Biochemist: The target is a response regulator from Drouetiella hepatica Uher 2000/2452, possibly one domain of it: MSRILVVDDFVDNLLFIKALFESEEYTVDTATSGFAAIDLVEELRPDVVLLDIFLSDMIGYTVVERIRQNPKLTETRIVLSTASSVLDESEAMASGADVFLRKPFDSDHLLVIVKKLCARNNDRQKIT

The starting nanobody, numbered sequentially like the target, is: EVQLVESGGGLVQAGGSLRLSCVASGITFDNYYMAWYRQPPGNERDWVATINGDYRLYADSVKGRFTVSRDNAKNTLYLQMNSLEPEDTATYYCWDFRREIWGQGTLVTVSS

Structure prediction before any mutation:
């Protein structure tokens, strides 16, 4: 069962995304801050982190950096998101994220992306 | 009145260097997100570099040649541009996310 960590300082966003993925049989945990996200990602080792770039306590890039620097989290995939119309996708991808999404999300599109990211982890375990 | 003013642009030969400045007035910089963008003639505005605290990030096209820095005591954001190429020709803008403002821009022209 794939595990998702959702990080957003708006609780309504967390509840919506949590309900969406739990209906698809994912295990979902939530955090409302970057500090909480860093603690949880180390504890839970999630398959996917869905991370807002602009959090109240830190920029989401700091969370990405912490994940990428941790050798126990090499299989964790990162989806960065923002409501900002100015922030360029090339910046988000340069941070080390796997995917960038601009809010508001299409629910079906989000499910497809996460499913693909979880499948890519399975492919890396393949031995030839 | 809150303003960002870029300066330091000009005409330079390929391989040369320039240092751009972005000075804030009416505010004091915090350590939060600021960025440099550029708009080549007749093209869309492209991301160049970002600074947030000591964290720095660069577009692939400028990595290793450009350095972003900030001096909060002087309310100034800098972009050091080395090994300039003709494709670096653009109007350069600084952007402050927290206040959602752009500067007026400074033109950089790199001749071959």

Structural biologist: All structures and binding outcomes here are computed predictions, not experimental measurements.

Biochemist: What happens with tyrosine in place of the binder's Phe97?

Structural biologist: Phe97, in CDR3, rests against the target's Phe54. The mutant falls far behind the starting design in the prediction and has no reliable pose. The only addition is a hydroxyl, so perhaps there is no room at the ring's tip.

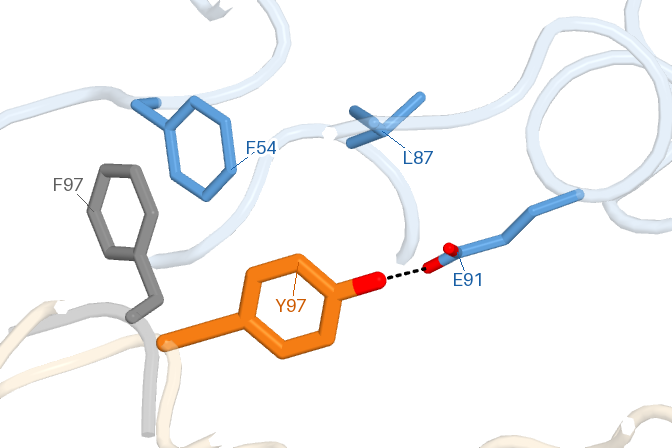
Tyrosine in place of binder Phe97 near target Phe54, Leu87 and Glu91, with the old side chain gray, the new one orange and target residues blue. Dashes in these pictures mark polar contacts in a single prediction; the text goes by what most predictions agree on, which may be fewer bonds.

Biochemist: What about asparagine in place of the binder's Asp54, with valine in place of Phe97?

Structural biologist: Asp54, in CDR2, has no consistent target contact, while Phe97 meets target Phe54. This pair underperforms badly in silico, leaving the binding geometry uncertain. Valine may be too short to replace the ring, but either substitution could be responsible.

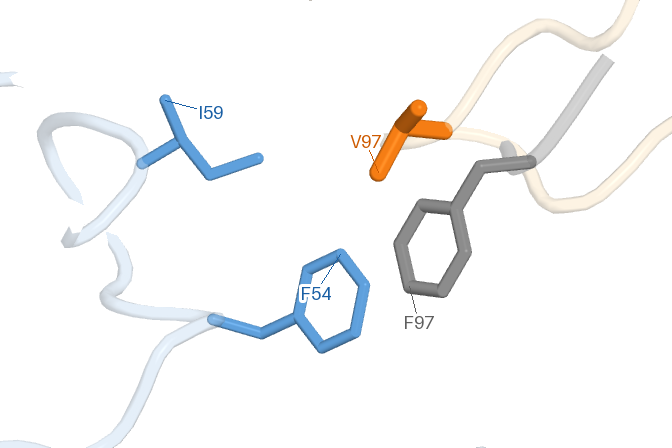
Valine in place of binder Phe97, with target Phe54 and Ile59.

Biochemist: And valine in place of the binder's Tyr32?

Structural biologist: This CDR1 tyrosine also leans on target Phe54. The mutant comes out far behind the start, with no trustworthy placement. A small, branched side chain may fail to support the loop as a ring does.

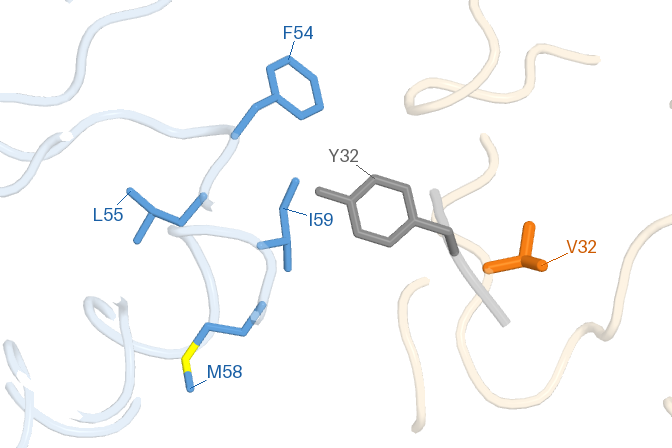
Valine in place of binder Tyr32, with target Phe54, Leu55, Met58 and Ile59.

Biochemist: Suppose the binder has leucine in place of Phe29 and glycine in place of Asp30?

Structural biologist: Neither original CDR1 residue touches the target steadily. The mutant outperforms the start in silico and becomes the current lead, carrying both substitutions forward. The new residues make no steady contact either, so contacts don't explain the gain, and neither can be credited alone.

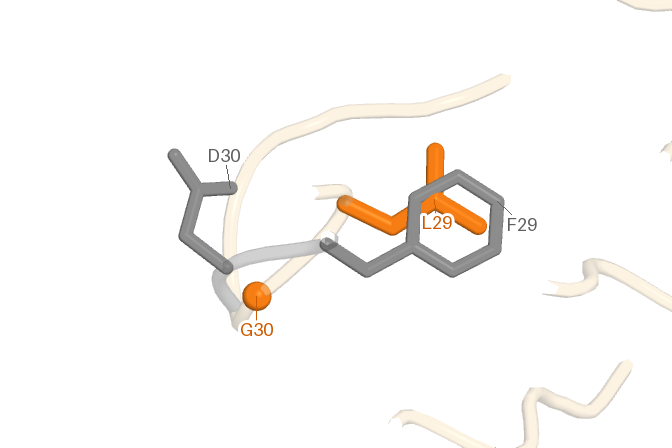
Leucine and glycine in place of binder Phe29 and Asp30.

Biochemist: How does glutamate in place of the binder's Phe97 fare?

Structural biologist: In the current lead, Phe97 lies against target Phe54 and Ser84. Glutamate comes out ahead in the prediction and is kept. It still contacts Phe54 and now hydrogen-bonds to Ser84. Its methylenes probably supply the packing while its carboxylate reaches the polar partner.

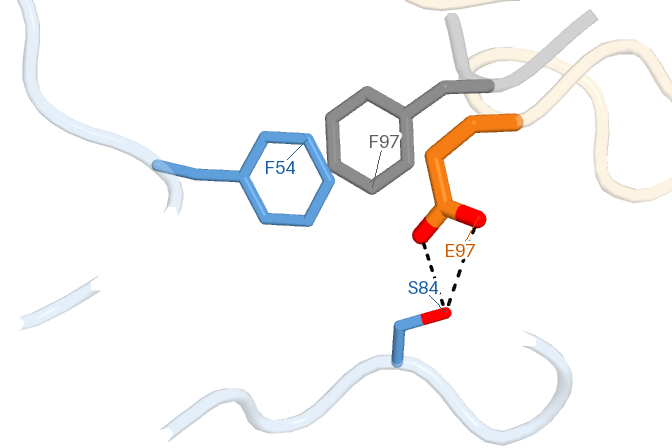
Glutamate in place of binder Phe97, with target Phe54 and Ser84.

Biochemist: What about asparagine in place of both Leu57 and Glu97 in the binder?

Structural biologist: Leu57, in CDR2, nestles among the target's helical residues Tyr61, Glu91, Ala94 and Ser95; Glu97 spans target Phe54 and Ser84. The mutant falls far behind the current lead, and no dependable complex emerges. Asparagine may be too polar at 57, too short at 97, or both.

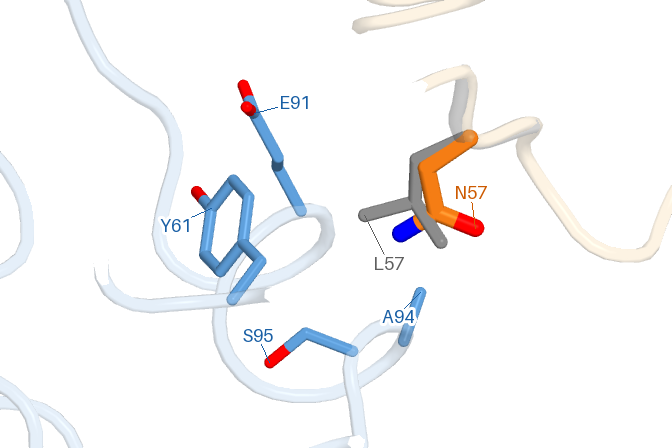
Asparagine in place of binder Leu57, overlaid on the earlier pose, with target Tyr61, Glu91, Ala94 and Ser95.

Biochemist: And serine in place of the binder's Asn52?

Structural biologist: Asn52, in CDR2, touches target Ile59. Serine underperforms by a wide margin. It still reaches Ile59, but the binder's framework Tyr37 loses its packing against target Val86 and its hydrogen bonds to the backbone of Val86 and Asp88. That suggests a small local change can shift how the whole nanobody sits.

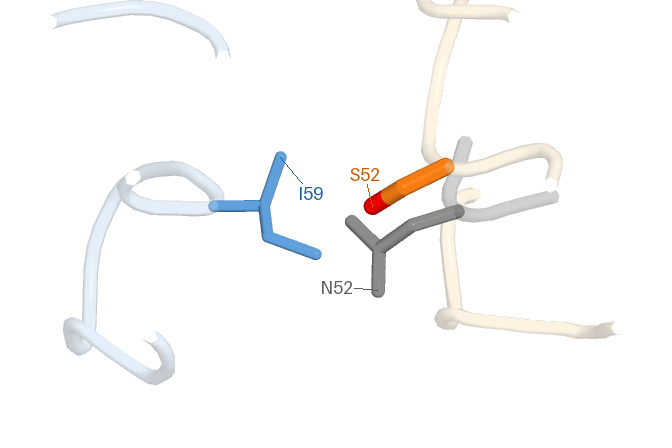
Serine in place of binder Asn52, with target Ile59.

Biochemist: What if the binder takes glutamate in place of Leu57 and aspartate in place of Glu97?

Structural biologist: Leu57 covers the patch around target Glu91, and Glu97 bonds to target Ser84. The prediction puts this mutant far behind, without a settled pose. A new negative charge could repel Glu91, and aspartate might fall short of Ser84, though the effects can't be separated.

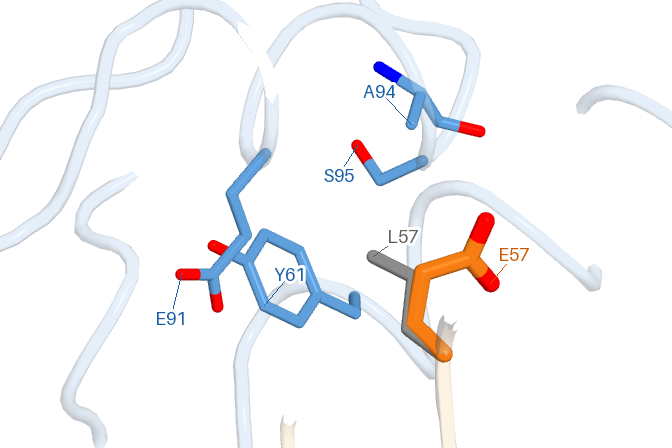
Glutamate in place of binder Leu57, overlaid on the earlier pose, with target Tyr61, Glu91, Ala94 and Ser95.

Biochemist: How about valine in place of the binder's Asn52?

Structural biologist: The asparagine's partner is the target's hydrophobic Ile59. Valine underperforms heavily in silico and yields no reliable contacts. Since serine also does poorly, asparagine's particular shape and amide may help organize CDR2.

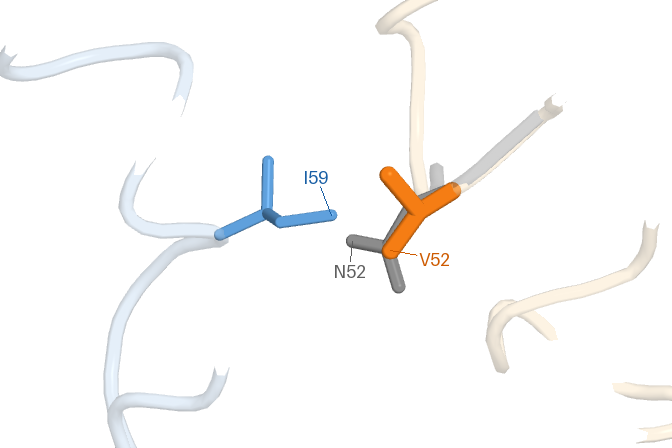
Valine in place of binder Asn52, overlaid on the earlier pose, with target Ile59.

Biochemist: And tryptophan in place of the binder's Asn52, with leucine in place of Tyr55?

Structural biologist: Both original residues touch target Ile59, and Tyr55 also meets target Tyr61. This mutant comes out far behind and cannot be placed with confidence. Crowding at 52 or loss of the flat ring at 55 could account for it.

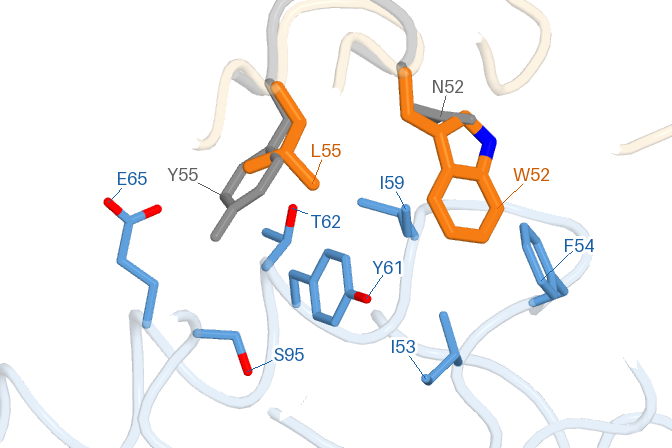
Tryptophan and leucine in place of binder Asn52 and Tyr55, overlaid on the earlier pose, with target residues including Phe54, Ile59 and Tyr61.

Biochemist: What does phenylalanine in place of the binder's Tyr32 do?

Structural biologist: In the current lead, Tyr32 no longer has a steady target contact. Phenylalanine outperforms it in silico and is carried forward. It has no steady contact either, so the interface offers no direct explanation. Given valine's earlier result, the loop may prefer a ring here while doing better without the hydroxyl.

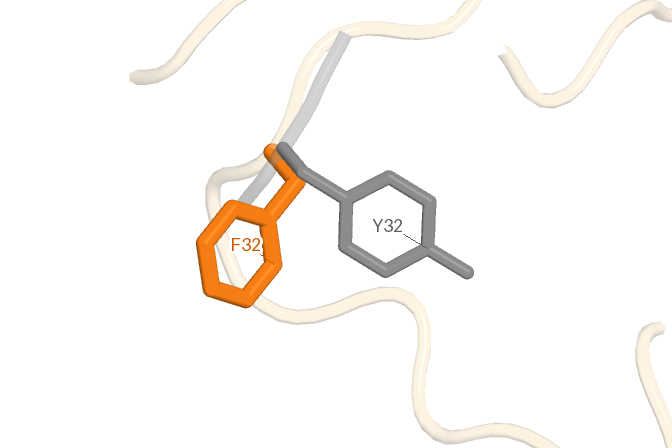
Phenylalanine in place of binder Tyr32.

Biochemist: What about valine in place of both Leu57 and Glu97 in the binder?

Structural biologist: Leu57 sits on the target's helical patch, and Glu97 engages target Phe54 and Ser84. The pair lands far behind the current lead, with its pose unresolved. Valine shortens both side chains and removes the hydrogen-bonding group at 97; either loss might matter.

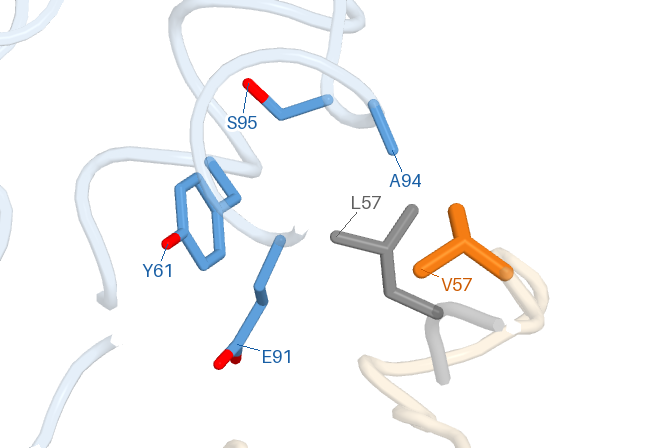
Valine in place of binder Leu57, with target Tyr61, Glu91, Ala94 and Ser95.

Biochemist: And histidine in place of the binder's Thr50, with tyrosine in place of Leu57?

Structural biologist: Thr50, in CDR2, touches and hydrogen-bonds to target Glu91, which Leu57 also contacts. The mutant greatly underperforms, with no convincing arrangement on the target. Two larger rings may overcrowd the space around Glu91, although neither is tested alone.

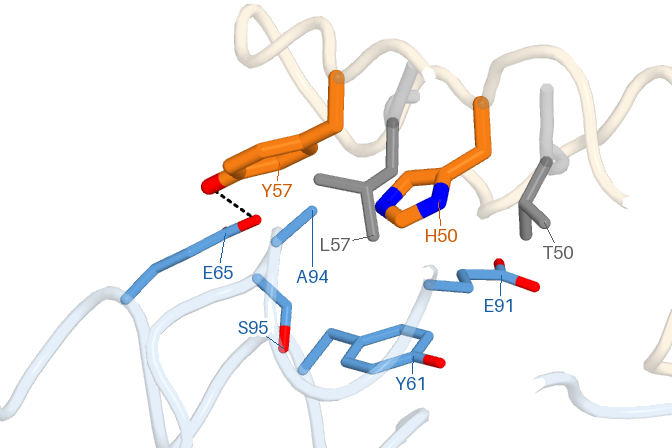
Histidine and tyrosine in place of binder Thr50 and Leu57, with target Tyr61, Glu65, Glu91, Ala94 and Ser95.

Biochemist: How does leucine in place of the binder's Tyr33 fare?

Structural biologist: Tyr33, in CDR1, fits against target Phe54, Ile59, Leu87 and Glu91, and hydrogen-bonds to that glutamate. Leucine comes out far behind in the prediction, lacking a reliable pose. It is hydrophobic but offers neither ring nor hydroxyl, which probably explains the drop.

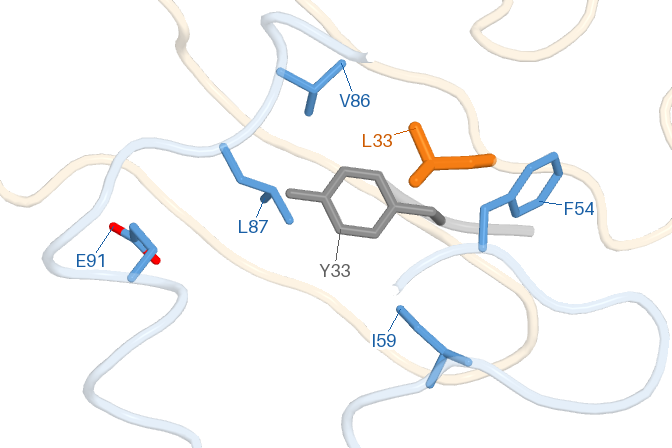
Leucine in place of binder Tyr33, with target Phe54, Ile59, Val86, Leu87 and Glu91.

Biochemist: And phenylalanine in place of that same Tyr33?

Structural biologist: The tyrosine combines hydrophobic packing with its bond to target Glu91. Phenylalanine also underperforms severely, and its placement is uncertain. Only the hydroxyl is removed, which suggests that the hydrogen bond matters and a ring alone is insufficient.

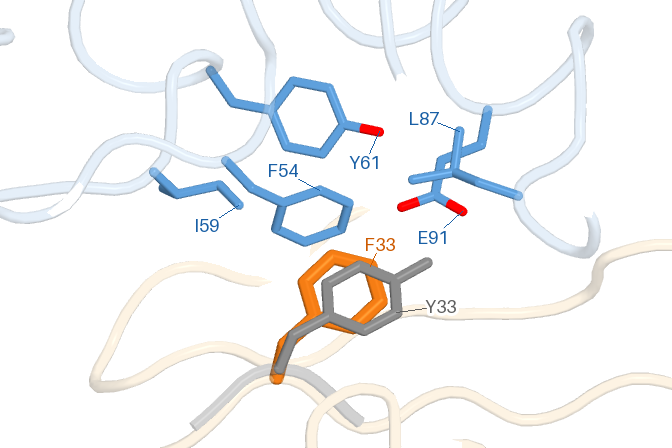
Phenylalanine in place of binder Tyr33, with target Phe54, Ile59, Tyr61, Leu87 and Glu91.

Biochemist: What about phenylalanine in place of the binder's Tyr58?

Structural biologist: Tyr58, in CDR2, only grazes target Ala94. The mutant comes out about level with the current lead, so tyrosine stays. Phenylalanine brushes Ala94 too, while packing is lost between binder Tyr37 and target Asp88, and between binder Leu57 and target Tyr61. This peripheral hydroxyl seems to contribute little.

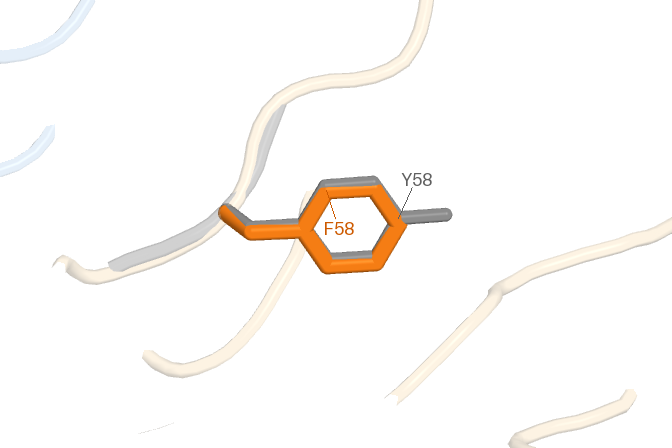
Phenylalanine in place of binder Tyr58.

Biochemist: What happens with arginine in place of the binder's Glu97?

Structural biologist: Glu97 rests on target Phe54 and bonds to target Ser84. In silico, arginine falls far behind, with no dependable pose. Charge reversal may contribute, but neutral phenylalanine is tolerated here and the longer tyrosine is not, so excess length is also plausible.

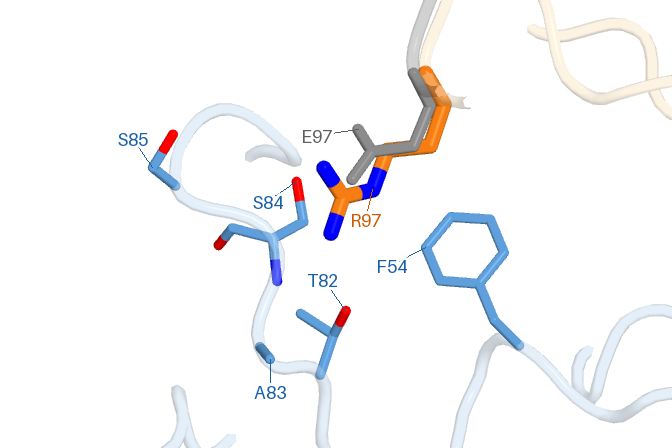
Arginine in place of binder Glu97, overlaid on the earlier pose, with target Phe54 and Thr82 through Ser85.

Biochemist: And asparagine in place of the binder's Leu57, together with arginine in place of Glu97?

Structural biologist: The originals contact the target's helical patch and its Phe54 and Ser84, respectively. This mutant underperforms by a large margin, and its contacts can't be assigned reliably. Arginine alone already does poorly, so this says little about asparagine.

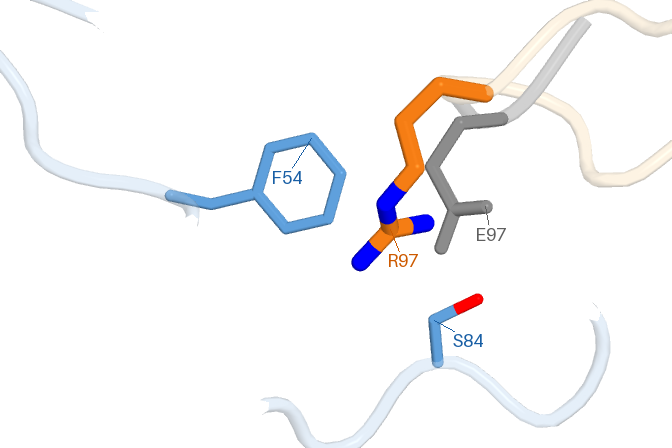
Arginine in place of binder Glu97 in the double mutant, overlaid on the earlier pose, with target Phe54 and Ser84.

Biochemist: What about tryptophan in place of the binder's Tyr33, with aspartate in place of Glu97?

Structural biologist: Both originals touch target Phe54, and they hydrogen-bond to target Glu91 and Ser84, respectively. The prediction leaves the mutant far behind, without a well-defined complex. A bulkier ring and a shorter acid could each disturb one of those bonds.

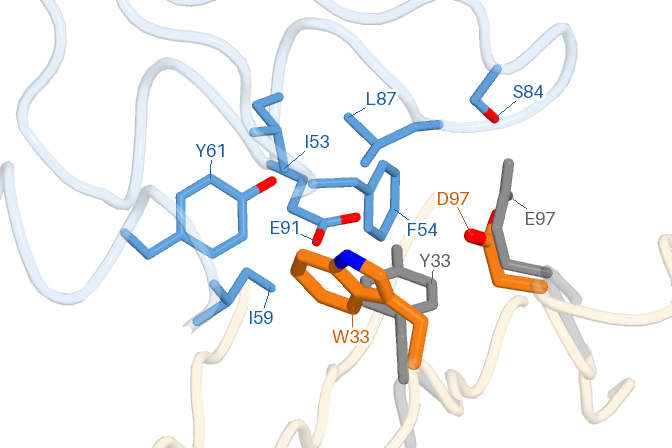
Tryptophan and aspartate in place of binder Tyr33 and Glu97, overlaid on the earlier pose, with target residues including Phe54, Ser84 and Glu91.

Biochemist: Which design is best overall?

Structural biologist: The current lead, carrying Leu29, Gly30, Phe32 and Glu97, far outperforms the start in silico and has a confidently predicted interface: EVQLVESGGGLVQAGGSLRLSCVASGITLGNFYMAWYRQPPGNERDWVATINGDYRLYADSVKGRFTVSRDNAKNTLYLQMNSLEPEDTATYYCWDERREIWGQGTLVTVSS

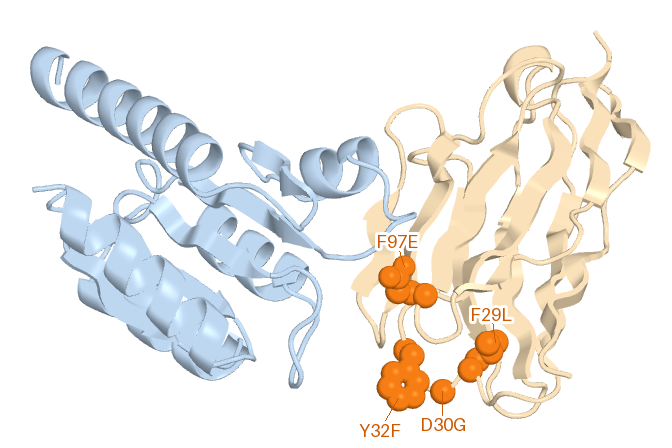
The final complex, with the target pale blue, the binder pale orange and side chains that differ from the start as orange spheres.

Biochemist: So what does this target want from a binder?

Structural biologist: The predictions favor hydrogen-bond donors around target Glu91, supplied by the binder's Tyr33, Trp47 and Thr50. Tyr33 appears to need its hydroxyl as well as its packing. At binder position 97 they favor glutamate, which reaches both Phe54 and Ser84 on the target.

In CDR2, they favor keeping Asn52 against target Ile59. The binder's aromatic Tyr55 and hydrophobic Leu57 cover the neighboring surface, though they are changed only in double mutants. Its Tyr37, Trp95 and Trp102, never varied, gather around target Val86, with Tyr37 bonding to the target backbone. Away from steady contact, the predictions favor the binder's Phe32 and its Leu29 and Gly30 pair.

In the binder, they argue against leucine or phenylalanine at 33, serine or valine at 52, valine at 32, and tyrosine or arginine at 97. With less certainty, they also discourage added bulk or negative charge beside target Glu91.